User: How does this starting minibinder sit on its target, a bacterial methionine--tRNA ligase?

Target: MSNDLPKQAETRSAAETLSPSVDSSEIVNAGTPAIQAAAQQADEQIDIELFGRVKLRVGQIESAEKIEKSKKLLKLQVNLGPTYGKRQILAGISQFYQPEELVGRKIVVVANLKPAKLMGEESQGMLLAASNQDLSVLNLVDPGQDLEVGSEVR

Starting design: SYELAKLKDYFIDLGDLAADSIMRGVIDAELIMRLLRNYVSRLSPEVRDMIGKYYNEAMREIEENAEDGEKVLDILNKFLDQVEEIYNQ

Expert: Mainly through helices 1 and 4. In helix 1, Asp9, Asp13 and Asp16 engage the target's Ser24 and Ser70–Lys72 loop, while Tyr10, Leu17, Ile22 and Met23 cover hydrophobic target residues including Ile27 and Leu118. Helix 4 reaches the target's Lys69, Ala116 and Leu118. All structures and binding outcomes here are predictions, with no measurements behind them.

User: Swaps are on the binder, with the best design so far as the parent. Is Asp9Glu with Ala19Val and Leu43Val expected to enhance or reduce affinity?

Expert: It is expected to reduce it sharply. In the parent, Asp9 forms a salt bridge with target Lys71, Ala19 grazes target Leu73, Leu118 and Met119, and Leu43 has no regular contact. The mutant cannot be placed reliably. Valine may crowd position 19, but no swap is isolated.

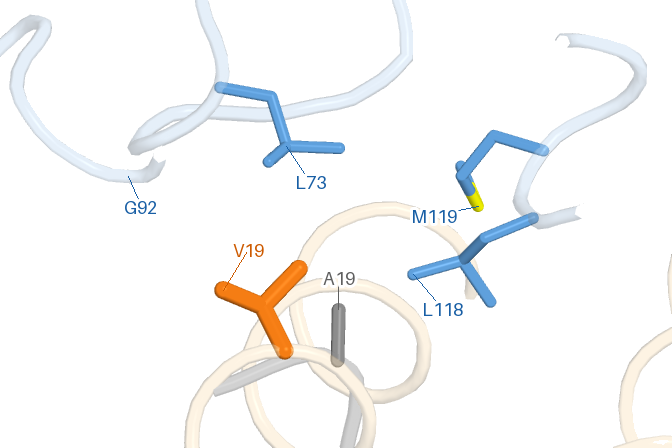
Ala19Val near target Leu73, Gly92, Leu118 and Met119, with the old side chain gray, the new one orange and target residues blue. Only one of the repeated predictions is pictured each time, with dashes for its possible hydrogen bonds; the description keeps to bonds found in a majority of the models.

User: Does the Ser21Ala, Asn38Arg and Leu43Pro mutant retain less affinity than the parent?

Expert: Yes, far less is predicted, and its position is uncertain. None of the original residues consistently touches the target, so their contacts offer no explanation. Proline might distort the binder's loop after helix 2.

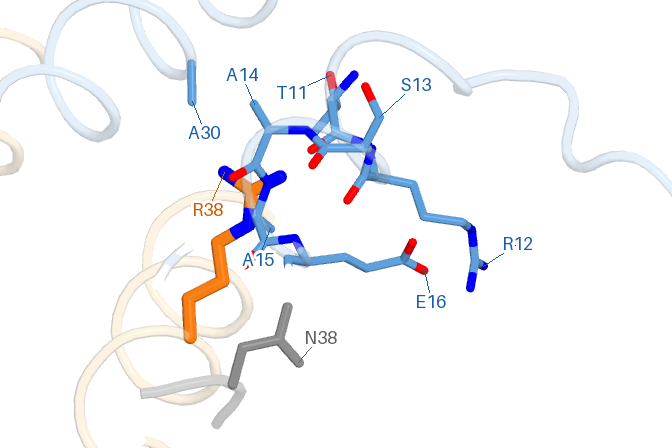
Asn38Arg laid onto the parent's pose, near target Thr11–Glu16 and Ala30.

User: What is the expected binding outcome of Asp81Lys?

Expert: Greatly diminished binding is predicted. Asp81, in helix 4, pairs with target Lys69, and the mutant finds no dependable placement. Reversing the charge likely turns attraction into repulsion.

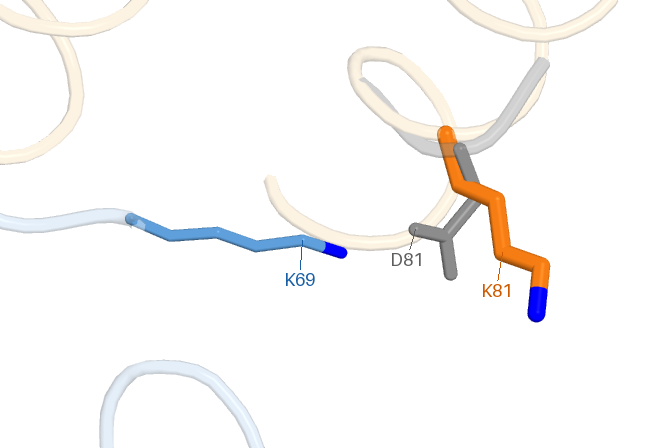
Asp81Lys laid onto the parent's pose, near target Lys69.

User: Should Lys6Arg, Arg42Gln and Leu73Asp together enhance or reduce affinity?

Expert: They are expected to reduce it, leaving the binding mode unclear. Of these, only binder Leu73 holds a contact in the parent, against target Leu118. A charge on that hydrophobic surface is the likeliest cost, though the other swaps may contribute.

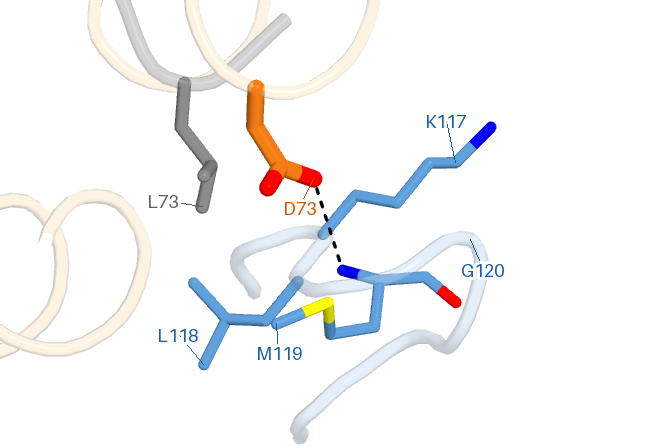
Binder Leu73Asp beside target Lys117, Leu118, Met119 and Gly120.

User: Does Asn77Val retain less affinity?

Expert: No, it is predicted to hold far more, and becomes the parent. Asn77, in helix 4, only skims target Met119 and Gly120, whereas valine nestles against Met119, plausibly a better partner for a nonpolar side chain. The binder also shifts, bringing its Leu14, Leu17 and Leu31 against target Ile27, Ile35 and Gly31, respectively.

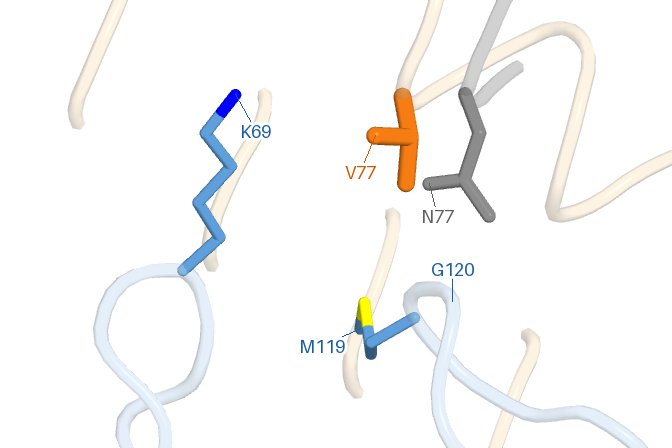
Asn77Val with target Lys69, Met119 and Gly120.

User: What is the expected outcome of Lys8Met, Leu17Phe and Ile27Phe?

Expert: Improved binding is predicted, so all three carry forward. Binder positions 8 and 27 stay off the interface. Phe17 keeps leucine's contacts with target Ile27 and Gly31, though not Ile35. Binder Arg24 and Leu35 gain target Ile35 and Ile27, respectively, while binder Leu31 leaves target Gly31. A flat ring may suit the space over glycine, but the credit cannot be divided.

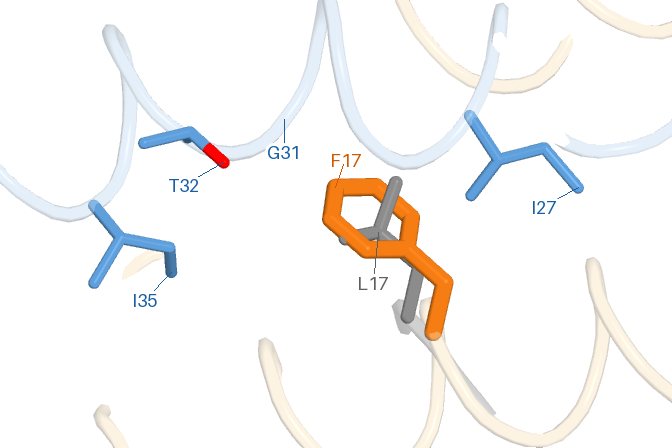
Leu17Phe with target Ile27, Gly31, Thr32 and Ile35.

User: Are Phe11Leu, Arg42Asn and Ile51Val expected to be enhancing or reducing?

Expert: Expected to be enhancing, making this the new parent. In helix 2, position 42 trades a salt bridge with target Glu26 for contact with target Val22, which binder Tyr39 now meets too. Positions 11 and 51 make no lasting contact, so any effect of theirs is probably through the binder's fold.

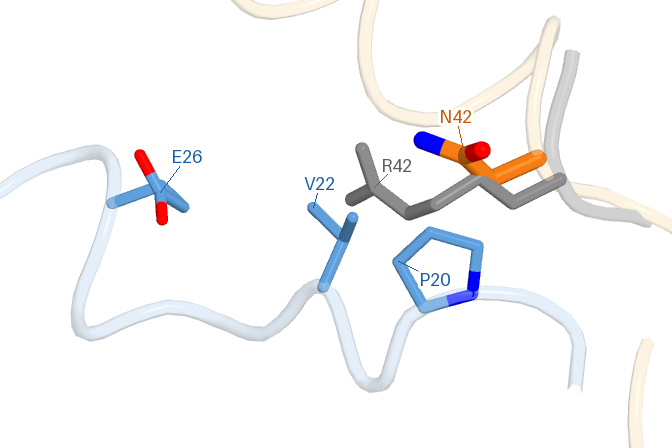
Arg42Asn with target Pro20, Val22 and Glu26.

User: Does Asn42Gln retain less affinity?

Expert: No, about the same is predicted, so the parent stays. The longer amide still rests on target Val22. Binder Leu35 gains target Ala30 while binder Arg24 loses target Ile35, perhaps an even trade.

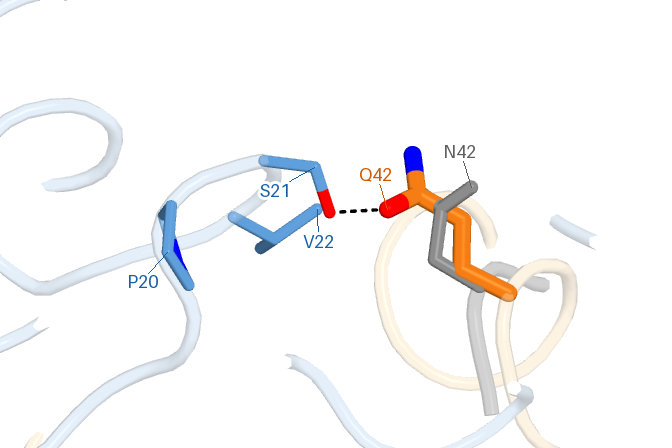
Asn42Gln with target Pro20, Ser21 and Val22.

User: What is the expected outcome of Leu73Tyr?

Expert: The mutant is predicted to bind much more weakly. Tyrosine touches target Leu118 and Met119 just as leucine does, but the binder moves. Its Tyr10 leaves target Asp23 and Ser24, and its Asp13 loses the hydrogen bond to Ser24. The ring may be too bulky, disturbing helix 1 from across the interface.

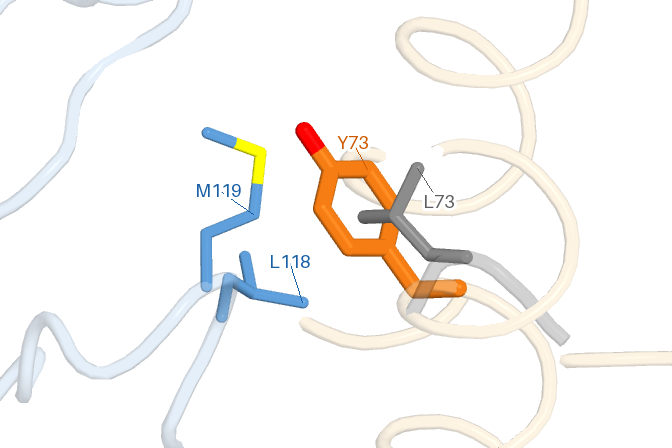
Binder Leu73Tyr against target Leu118 and Met119.

User: Is Asn42Ile expected to enhance or reduce affinity?

Expert: It is expected to reduce it. Despite being hydrophobic, isoleucine loses asparagine's contact with target Val22. The binder shifts, taking its Tyr10 off target Asp23, Ser24 and Ile27. A side chain branched near the backbone may fit this helix end poorly.

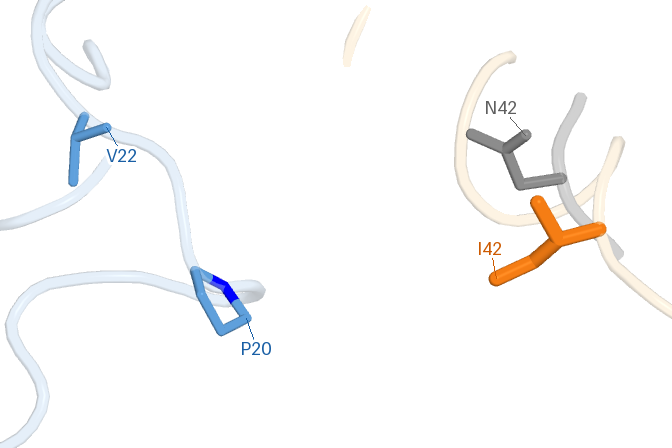
Asn42Ile near target Pro20 and Val22.

User: Does the Ala19Ser, Asp74Phe and Glu84Asp mutant retain less affinity?

Expert: Yes, less is predicted. Ala19 brushes target Leu73, and serine adds only glancing contact with target Leu118 and Met119. Phe74 loses aspartate's faint touch on target Gly120. Asp84 drops glutamate's salt bridge with target Lys69, perhaps for lack of reach. The binder moves and its Tyr10 again disengages, with no single swap clearly responsible.

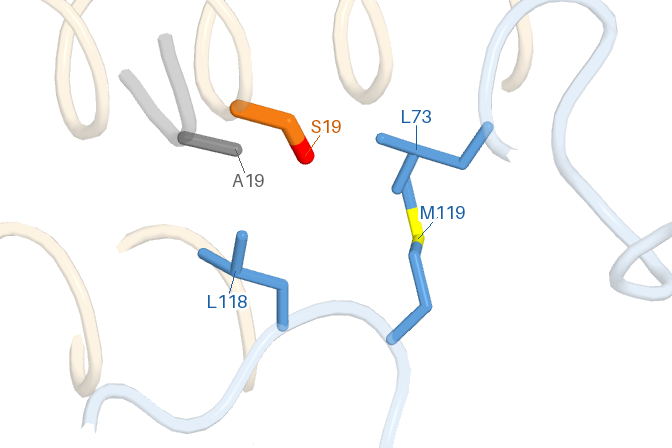
Ala19Ser near target Leu73, Leu118 and Met119.

User: What is the expected outcome of Tyr10Ile, Glu70Leu and Leu80Ile?

Expert: A large drop in predicted binding. Ile10 gives up tyrosine's hold on target Asp23, Ser24 and Ile27. Leu70 touches target Ala116 and Leu118 but cannot make glutamate's hydrogen bond to the target's Lys117 backbone. Position 80 still meets target Lys69. As the binder shifts, its Phe17, Ile22 and Met23 also lose contacts. Either the missing ring or the missing hydrogen bond could be behind this.

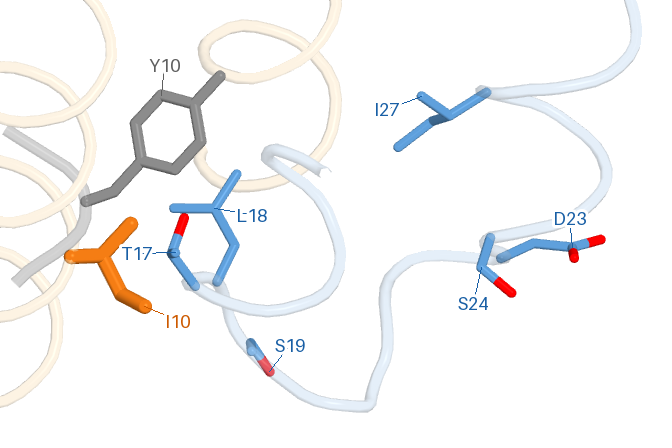
Tyr10Ile near target Thr17–Ser19, Asp23, Ser24 and Ile27.

User: Should Asn42Lys enhance or reduce affinity?

Expert: It is expected to do neither, so the parent stays. Lysine exchanges target Val22 for a salt bridge with target Glu26. Binder Asn38 hydrogen-bonds to that glutamate and binder Lys6 pairs with target Asp23, while binder Tyr39 leaves Val22. The polar gains seem to offset the lost packing.

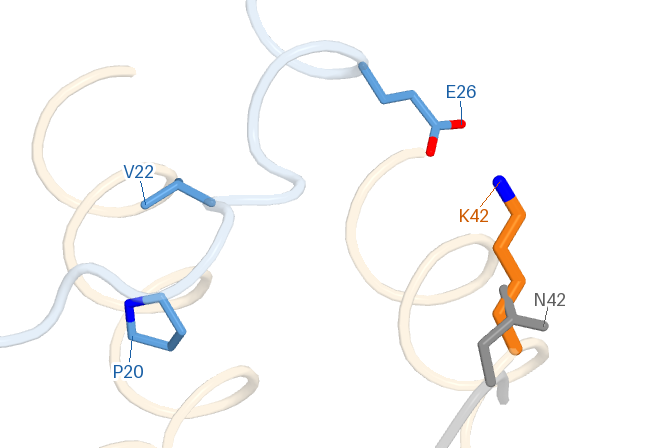
Asn42Lys with target Pro20, Val22 and Glu26.

User: Does Glu70Asp retain less affinity?

Expert: Yes, it is predicted to. Aspartate still touches target Lys117, but loses the hydrogen bond to its backbone and the contact with target Ala116. The charge is unchanged, which suggests that this helix 4 position needs glutamate's length.

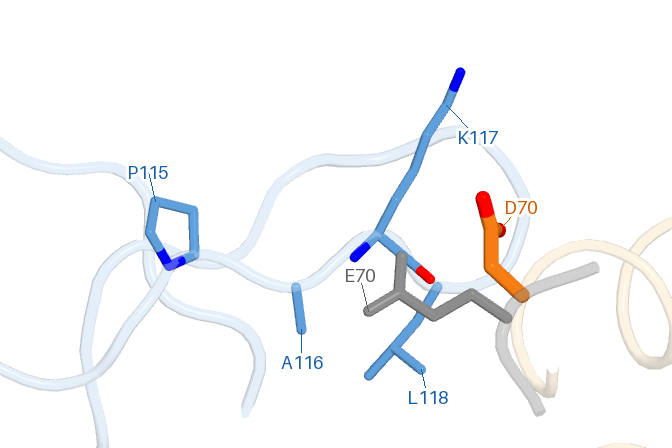
Glu70Asp beside target Pro115, Ala116, Lys117 and Leu118.

User: What outcome is expected from Ala5Lys, Ser21Gln and Val47Thr?

Expert: Binding is predicted to stay about the same, and they are not kept. Positions 5 and 47 remain off the interface, and Gln21 loses only serine's marginal contact with target Ile35. Binder Leu31 and Leu35 gain target Ala30, apparently balancing binder Met23 and Val26 leaving target Leu73 and Ala38.

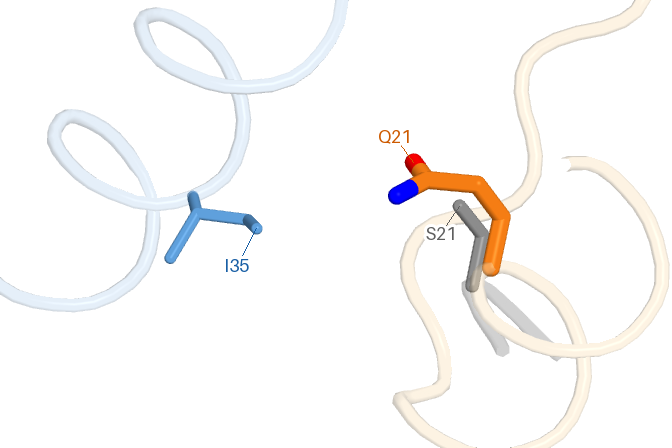
Ser21Gln near target Ile35.

User: Is Tyr39His expected to be enhancing or reducing?

Expert: Expected to be neither, so tyrosine stays. In helix 2, the smaller ring leaves target Val22 and just grazes target Asp23, which gains a salt bridge from binder Lys6. Either that compensates or the Val22 contact matters little.

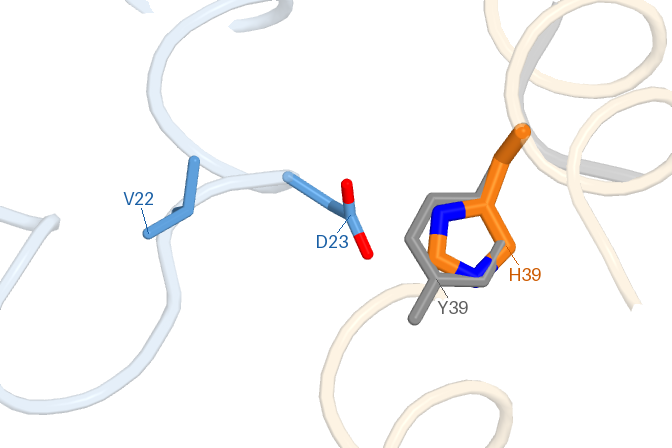
Tyr39His near target Val22 and Asp23.

User: Does the Ala19Trp, Ile22Val and Leu73Pro mutant retain less affinity?

Expert: Yes, far less is predicted. Where alanine only brushes target Leu73, Trp19 presses against it and target Lys72, Gly92 and Leu118. But binder Val22 loses target Leu118, and Pro73 keeps little of leucine's contact with target Leu118 and Met119. The binder shifts and its Tyr10 comes away. Tryptophan may wedge the partners apart, or proline may kink helix 4.

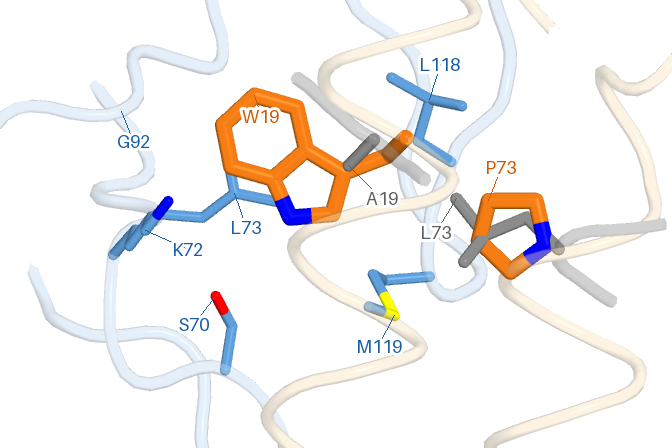
Binder Ala19Trp and Leu73Pro with target Ser70, Lys72, Leu73, Gly92, Leu118 and Met119.

User: Which design is best overall?

Expert: The one combining Asn77Val with Lys8Met, Leu17Phe, Ile27Phe, Phe11Leu, Arg42Asn and Ile51Val. It is predicted to bind far better than the start, with a confidently modelled interface.

Final design: SYELAKLMDYLIDLGDFAADSIMRGVFDAELIMRLLRNYVSNLSPEVRDMVGKYYNEAMREIEENAEDGEKVLDILVKFLDQVEEIYNQ

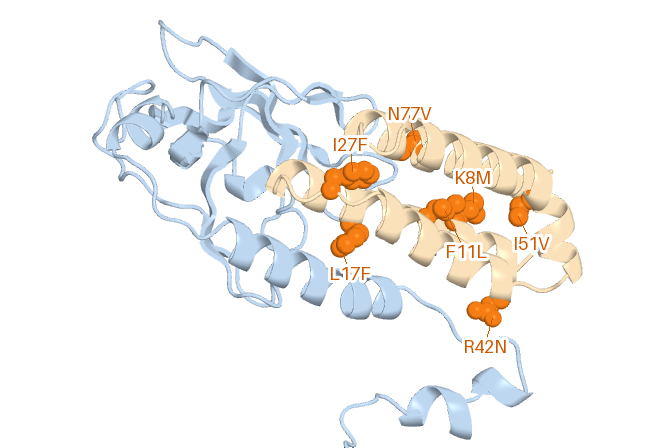
The final complex, with the target pale blue, the binder pale orange and side chains that differ from the start as orange spheres.

User: What does this target want from a binder?

Expert: The predictions favor acids facing its lysine-rich loop: binder Asp9, Asp13 and Asp16 at target Ser70–Lys72, and binder Asp81 and Glu84 at target Lys69. Binder position 70 does best with glutamate, long enough to reach the target's Lys117 backbone.

Around target Leu118 and Met119, they favor moderately sized hydrophobic residues: binder Ile22, Met23, Leu73 and Val77, the last being the clearest single gain. Binder Tyr10, Leu14 and Phe17 cover the target helix around Ile27, and Tyr10 loses contacts in several mutants predicted to be weaker. Binder position 42 accepts asparagine, glutamine or lysine.

On the binder, the predictions argue against lysine at 81, tyrosine at 73, isoleucine at 42 and aspartate at 70. Replacing Ala19, or putting a charge or proline at 73, also looks risky, though those swaps appear only in combination with others.